Side-chain swaps in an antibody Fv against a Streptomyces regulator

Our target is a helix-turn-helix transcriptional regulator from Streptomyces: MTATVQPTLDGTISRNVRARRIARGWTQEEAGRYFGELTGAPWSNAVWSAAERQTRPRDWTATEIALLSRLFACQIGDLFQPETPIPTCPTCGQEVPR

We start from this Fv, with its heavy chain (HC) and light chain (LC) each numbered sequentially: VH: QVQLVQSGAEVKKPGSSVKVSCKASGGSIKSYRISWVRQAPGQGLEWMGWILVRFNFTNYAQKFQGRVIITADESSNTAYMELNSLKSEDTAVYYCAKGPSFDSPSSSDQFSNFLDIWGQGTMVTVSS VL: DIVLTQTPLSLPVSLGDQASISCRSSQSIVDENGNTYLHWYLQKPGQSPKLLIYKVSNRFSGVPDRFSGSGSGTDFTLKISRVEAEDLGVYFCSQFDSDQRTTFGAGTKLELK

Predicted complex (target, then binder):
């Protein structure tokens, strides 16, 4: 039996978010602090972790998606693509073109 | 301890522009929200905008939208505020100030944007 | 924009008096998480403003315990239990709202009678 689990758009965003956090060498606590500064509200380690893992259903808001593109210095559309390894500058952490 | 040192006083003609610098020492400006606040002679404080330097993300007071540009240069550890189309009403002392660090663990304080360190101020006089 | 109204605009005191300064916001400034980003600053003559109180009631490092802040919703108060000469100057309240914008009150000048 080969049941295919269809990726949700929110799940795709969460996997991209995890990949981009790891590429920058950030802990989940650090990512939550940075994102919290952008949103103006706390994002604890636990809240960030749950959002990344989709451990319960989570809908990313339009505002959050826009701020994720700012956090990771990427285009909004990049967050909706299947995640791939994203090269970063080892000294500055900025995303580099492939 | 972080210090913020601003550029010197300026005298400008109406219609021109001014760019005030705010150089940080004792810490990297990419760890902070840098706010710009002005004070006309004998008047109160007026918020102009801020930059989150790490993300090059800005927010401007509606009154200054379209006339103010806030930028930063991480390599020189300096923030800038440029105000265009100057009028006599823009005569004021311009301050930069920082919020709490978001590069280290803290409670909810980082989200409050209290301004704990202020530059010394830059007098900008606009006169014909 | 959220308007902060300070009263009084001028507060003459004798040294040793208690002083009380009011800051009233045009709408509630409590965010969805119960946080209130209402701060108090003192600007002494010829100086930059200095932070005194953040988030309504938290004294900033180095601020004497004679300063206290209180309030909720739209009504906030700064109190000085025993005014000293170094406390003279202009007091500003400020708020940081849900759109991450700041406004200041007009200021209250604390001065000797």
């Amino acid at each position: 039996m080969t049941a295919t689990v269809q990726p949700t758009l929110d799940g795709t965003i969460s996997r991209n978010v995890r990949a981009r956090r790891i590429a920058r060498g950030w802990t989940q606590e650090e990512a939550g602090r940075y994102f919290g500064e952008l949103t103006g509200a706390p994002w604890s380690n636990a809240v960030w972790s749950a959002a990344e893992r989709q451990t319960r259903p989570r809908d990313w808001t339009a505002t959050e998606i826009a701020l994720l593109s700012r956090l990771f210095a990427c285009q909004i559309g990049d967050l909706f693509q299947p995640e791939t390894p994203i090269p970063t500058c080892p000294t500055c952490g900025q995303e580099v073109p492939r | 301890q972080v210090q913020l040192v601003q550029s010197g006083a300026e005298v400008k003609k109406p219609g021109s522009s001014v760019k005030v610098s705010c150089k940080a020492s004792g810490g990297s400006i990419k760890s902070y929200r840098i706010s710009w606040v002005r004070q006309a002679p004998g008047q109160g404080l007026e918020w102009m905008g801020w930059i989150l330097v790490r993300f090059n993300f800005t927010n401007y007071a509606q009154k200054f939208q379209g006339r103010v540009i806030i930028t930063a240069d991480e390599s020189s550890n300096t923030a800038y505020m440029e105000l265009n189309s100057l009028k006599s009403e823009d005569t004021a002392v311009y301050y930069c100030a920082k919020g709490p660090s978001f590069d280290s663990p803290s409670s909810s304080d980082q989200f409050s944007n209290f301004l704990d360190i202020w530059g010394q101020g830059t007098m900008v006089t606009v006169s014909s | 924009d959220i308007v902060l109204t300070q009263t009084p605009l001028s507060l003459p005191v004798s040294l040793g008096d208690q002083a009380s300064i009011s800051c009233r916001s045009s709408q509630s400034i409590v965010d969805e998480n119960g946080n209130t980003y209402l701060h108090w600053y003192l600007q002494k003559p010829g100086q930059s403003p200095k932070l005194l109180i953040y988030k309504v009631s938290n004294r900033f490092s180095g601020v004497p315990d004679r300063f206290s802040g209180s309030g909720s919703g739209t009504d906030f108060t700064l109190k000085i239990s025993r005014v000293e000469a170094e406390d003279l100057g202009v007091y500003f309240c400020s708020q940081f709202d849900s759109d991450q914008r700041t406004t200041f009150g007009a200021g209250t000048k604390l001065e000797l009678k």

All structures, and the score used to judge binding, are computer predictions rather than lab measurements.

The first trial, HC R33L, is predicted to weaken binding greatly. In CDR-H1, HC Arg33 forms a salt bridge with target Glu37 and a hydrogen bond to its backbone. A leucine side chain can do neither, which may be why the variant cannot be placed reliably on the target. The starting design remains the current lead.

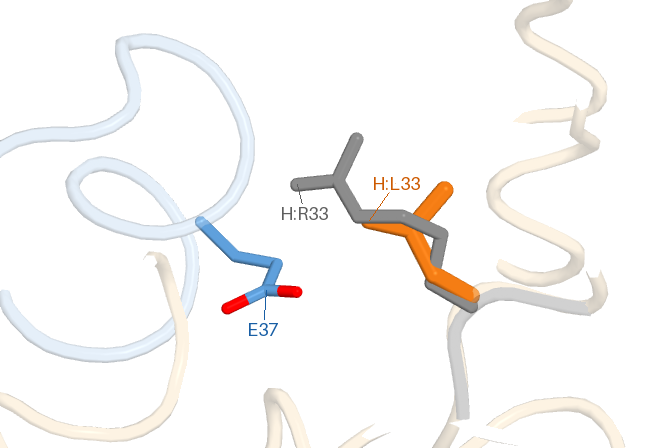
HC R33L laid onto the earlier pose near target Glu37, with the old side chain in gray, the new one in orange and the target in blue. Only one of the repeated predictions is pictured each time, with dashes for its possible hydrogen bonds; the description keeps to bonds found in a majority of the models.

With LC Q100K, predicted affinity is essentially unchanged. This CDR-L3 glutamine hydrogen bonds to the backbone of target Leu38 and rests against target Gly40, whereas lysine only grazes target Thr39 and Gly40. That hydrogen bond seems dispensable, but the swap gains nothing and is dropped.

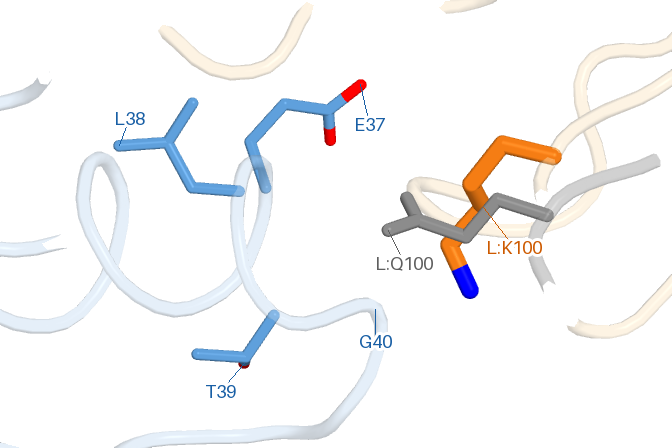
LC Q100K beside target Glu37, Leu38, Thr39 and Gly40.

Next comes HC F57Y, and predicted affinity increases. In CDR-H2, either ring lies against target Leu38, Leu67 and Arg70, so tyrosine keeps the packing while adding a hydroxyl. Elsewhere, target Glu37 changes partners, losing its bonds to HC Arg33 and gaining a salt bridge with HC Arg54 and contact with HC Phe55. A more polar ring may suit a patch bordered by arginine, though the contacts do not clearly explain the gain. This becomes the current lead.

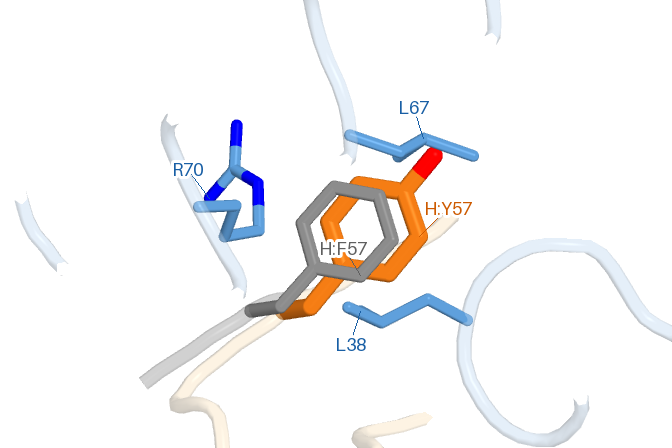
HC F57Y with target Leu38, Leu67 and Arg70.

HC R33Q + S104L is far inferior by the score. In the current lead, HC Arg33 only brushes target Glu37, and HC Ser104, in CDR-H3, only brushes the target's own Arg33. Such light contacts hardly explain why the variant has no dependable pose, and this trial cannot separate the lost charge from the added hydrophobic group. Neither swap is kept.

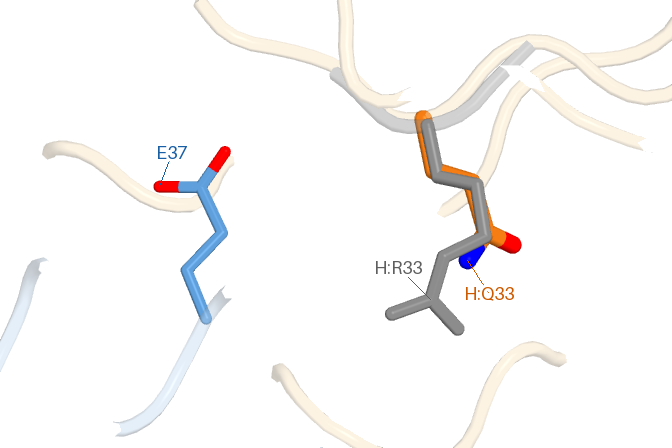
HC R33Q laid onto the earlier pose near target Glu37.

For HC Y57K + F111L, predicted affinity decreases sharply. Two aromatic rings go at once: HC Tyr57 from target Leu38, Leu67 and Arg70, and HC Phe111, in CDR-H3, from target Gly36, Gly40, Ala41 and Pro42. The new complex is too uncertain to read. Lysine is plausibly a poor match for two leucines and an arginine, but either swap could be responsible, and we keep the current lead.

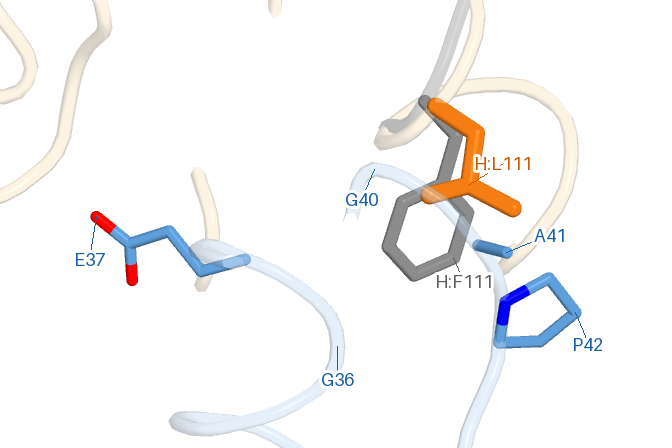
HC F111L laid onto the earlier pose, with target Gly36, Glu37, Gly40, Ala41 and Pro42.

HC L52F + F102V is predicted to weaken binding severely. HC Leu52, in CDR-H2, sits against target Glu37 and Leu38, while HC Phe102, in CDR-H3, meets the same glutamate. Enlarging one may crowd the target helix, and shrinking the other may leave a gap. No trustworthy pose emerges to decide the matter, and the pair is set aside.

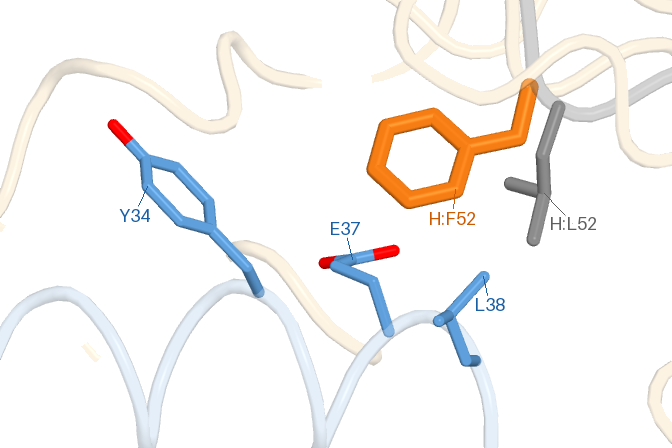
HC L52F with target Tyr34, Glu37 and Leu38.

HC N113H is predicted to strengthen binding. The asparagine in CDR-H3 has no consistent contact with the target, but histidine reaches target Gly40, lying against it and hydrogen bonding to its backbone. Glycine leaves the backbone accessible, which probably suits a polar ring. HC Arg33 also regains its bonds to target Glu37 as HC Arg54 and Phe55 let go of it, and HC Phe102 again meets target Tyr34. We carry this swap forward alongside HC Tyr57.

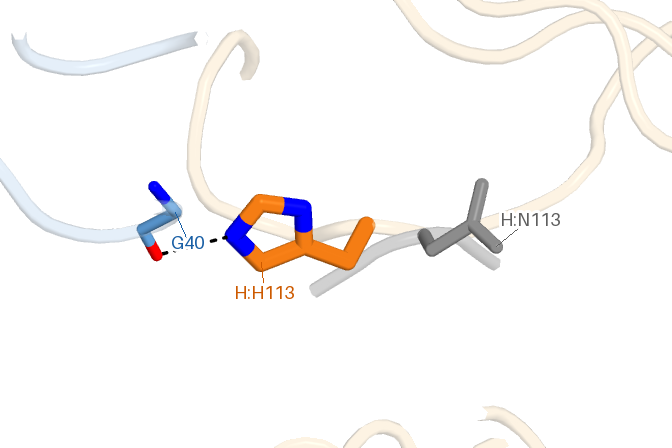
HC N113H beside target Gly40.

Now take HC S104D + F111N, which is superior by the score. At HC position 111, phenylalanine covers target Gly36, Ala41 and Pro42; asparagine keeps the proline contact and hydrogen bonds to the glycine's backbone. HC Asp104, like the serine before it, only skims target Arg33, although their charges are complementary. The gain could come from the hydrogen bond, from longer-range attraction or from both. Both swaps join the current lead.

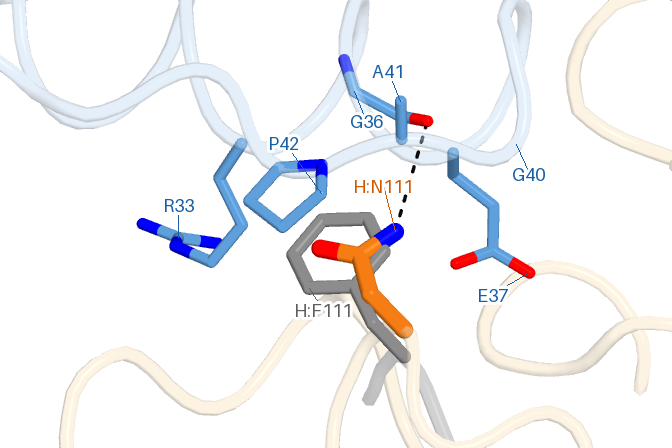
HC F111N with target Arg33, Gly36, Glu37, Gly40, Ala41 and Pro42.

With HC F102R, predicted affinity decreases steeply. Arginine keeps this position's backbone hydrogen bond to target Arg33 and adds a salt bridge with target Glu37, but gives up the packing against target Tyr34. Meanwhile HC Arg33 loses its bonds to target Glu37, and HC Asp103 loses its hydrogen bond to target Tyr34. The new charge appears to compete for a glutamate that already has a partner. The phenylalanine stays.

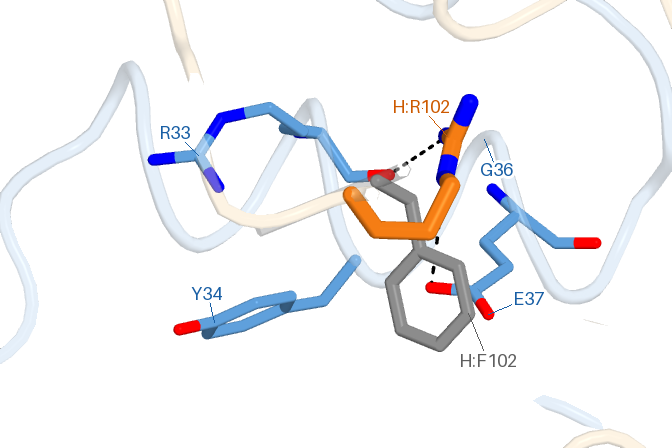
HC F102R with target Arg33, Tyr34, Gly36 and Glu37.

HC L52G + F55L comes out far inferior by the score. In CDR-H2, glycine loses the leucine's hold on target Glu37 and Leu38. HC Leu55 still touches target Leu38 and Leu71 but, unlike phenylalanine, misses target Tyr34, which also loses HC Phe102 and Asp103. New salt bridges form elsewhere, yet they apparently cannot make up for the thinner hydrophobic packing. The current lead stands.

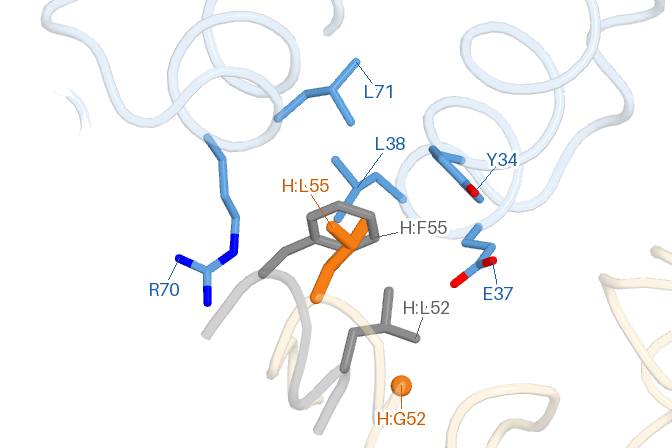
HC L52G + F55L with target Tyr34, Glu37, Leu38, Arg70 and Leu71.

The swap HC R54A is predicted to weaken binding by a wide margin. The long CDR-H2 arginine lies against target Tyr34, whereas alanine makes no lasting contact, and the antibody adopts a different pose. This suggests that the arginine helps set the orientation even without a salt bridge, and it is retained.

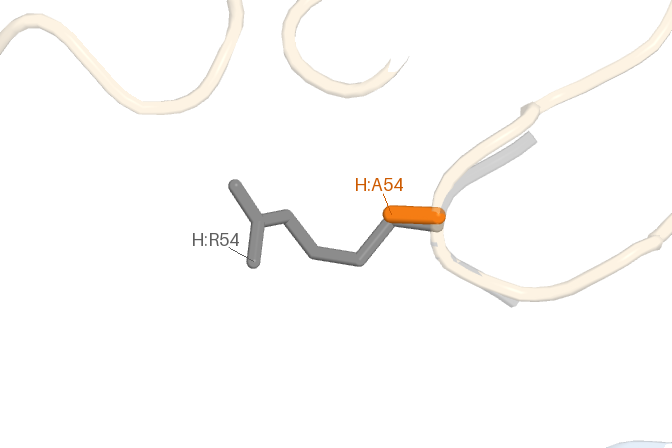
HC R54A, with the old binder laid onto the new pose and no target residue near enough to draw.

For HC P105E, predicted affinity decreases greatly. The CDR-H3 proline rests against target Arg33, so you might expect glutamate to pair with that arginine. Instead the antibody docks differently, and the glutamate forms salt bridges with target Arg18 and Arg21 while sitting near the like charge of target Glu52. Proline's rigidity or its packing may support the original fit, and we keep it.

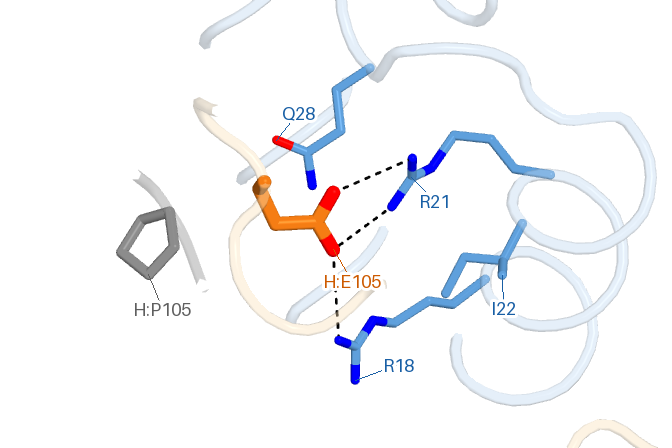
HC P105E, with the old binder laid onto the new pose, near target Arg18, Arg21, Ile22 and Gln28.

HC R33Q, this time alone, is far inferior by the score. The arginine's salt bridge and backbone hydrogen bond with target Glu37 give way to no stable contact, and the pose shifts. Since both leucine and glutamine fare badly here, the position probably needs arginine's reach and charge. The swap is discarded.

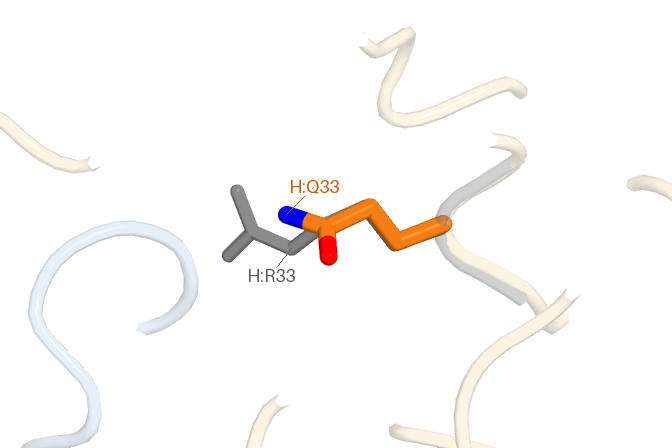
HC R33Q, with the old binder laid onto the new pose and no target residue within drawing range.

HC N111W + LC N33F is predicted to weaken binding substantially. Tryptophan spreads over target Gly36, Glu37, Ala41 and Pro42 but lacks the asparagine's hydrogen bond to the Gly36 backbone. In CDR-L1, LC Asn33 lightly touches target Ala41 and Pro42, and phenylalanine just reaches the alanine. The cost may lie in the missing bond or in a poorly buried ring, and neither swap goes forward.

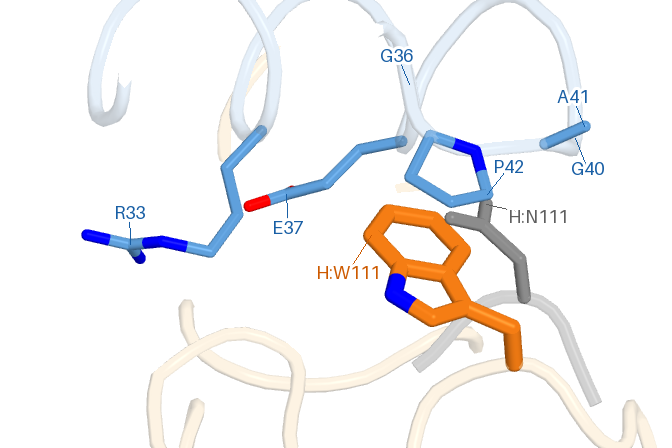
HC N111W with target Arg33, Gly36, Glu37, Gly40, Ala41 and Pro42.

With HC F102S, predicted affinity decreases, though less than it does with arginine there. Serine keeps the backbone hydrogen bond to target Arg33 and adds a hydrogen bond to target Glu37. However, it leaves target Tyr34, and HC Arg33 loses its salt bridge. Both single swaps thus suggest that phenylalanine serves to cover the tyrosine while leaving the glutamate's charge available to HC Arg33. The current lead is unchanged.

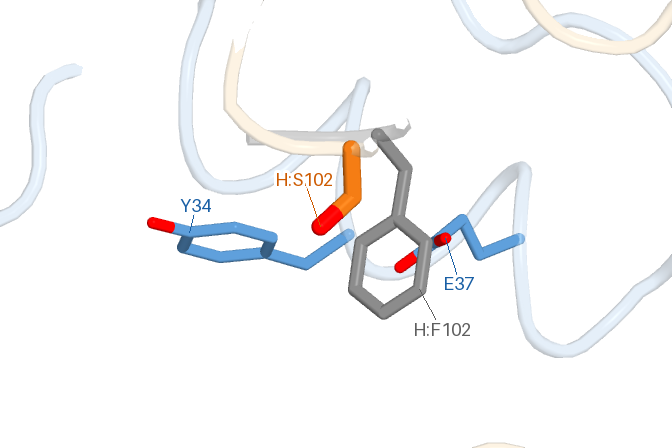
HC F102S beside target Tyr34 and Glu37.

HC P105Y + N111S is inferior by the score. Tyrosine keeps the proline's contact with target Arg33 and extends to target Glu29. Serine still touches target Pro42 but hydrogen bonds to target Glu37 in place of the Gly36 backbone. The pose shifts, and HC Gln110 loses its bond to that glutamate. Either swap might disturb the seating of CDR-H3, and both are dropped.

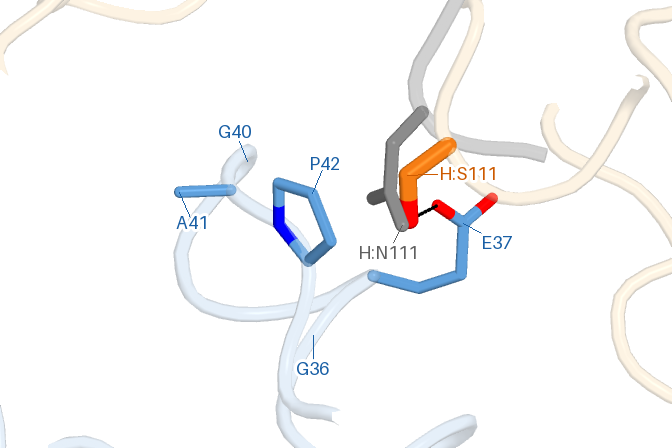
HC N111S with target Gly36, Glu37, Gly40, Ala41 and Pro42.

HC Q110Y leaves predicted affinity about level. In CDR-H3, both residues lie against target Arg33 and hydrogen bond to its backbone, but only glutamine also bonds to target Glu37. That bond seems to be either minor or offset by the ring's packing. The glutamine stays.

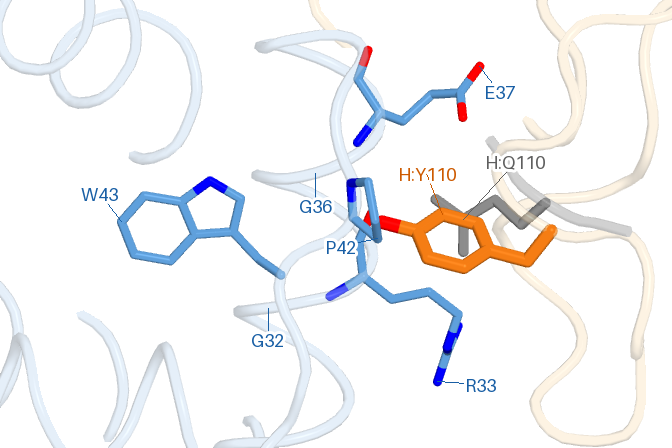
HC Q110Y with target Gly32, Arg33, Gly36, Glu37, Pro42 and Trp43.

The best design overall carries HC F57Y + S104D + F111N + N113H. It is far superior to the start by the score, and its interface is predicted with confidence.

Here is its sequence: VH: QVQLVQSGAEVKKPGSSVKVSCKASGGSIKSYRISWVRQAPGQGLEWMGWILVRFNYTNYAQKFQGRVIITADESSNTAYMELNSLKSEDTAVYYCAKGPSFDDPSSSDQNSHFLDIWGQGTMVTVSS VL: DIVLTQTPLSLPVSLGDQASISCRSSQSIVDENGNTYLHWYLQKPGQSPKLLIYKVSNRFSGVPDRFSGSGSGTDFTLKISRVEAEDLGVYFCSQFDSDQRTTFGAGTKLELK

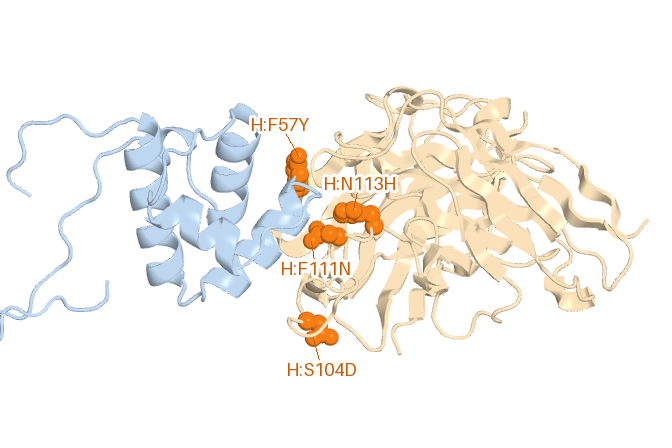
The whole final complex, with the target in pale blue, the binder in pale orange and the side chains changed from the start as orange spheres.

So what does this target want from a binder? On its helices, around Tyr34, Leu38, Leu67 and Leu71, the predictions favor hydrophobic and aromatic cover from HC Leu52, Phe55, Tyr57 and Phe102, along with the long side chain of HC Arg54. They favor HC Arg33 as the charged partner of target Glu37, and HC Pro105 against target Arg33. At target Gly36 and Gly40, they favor polar side chains that reach the backbone: HC Asn111 and His113, although the asparagine's benefit is seen only together with HC Asp104. HC position 110 tolerates tyrosine, and LC position 100 tolerates lysine.

The predictions argue against replacing HC Arg33 or Arg54, trimming the CDR-H2 hydrophobic residues, or putting a polar rival for target Glu37 at HC position 102. In these models, a new salt bridge is a poor trade when it comes with lost packing on target Tyr34 or a different pose.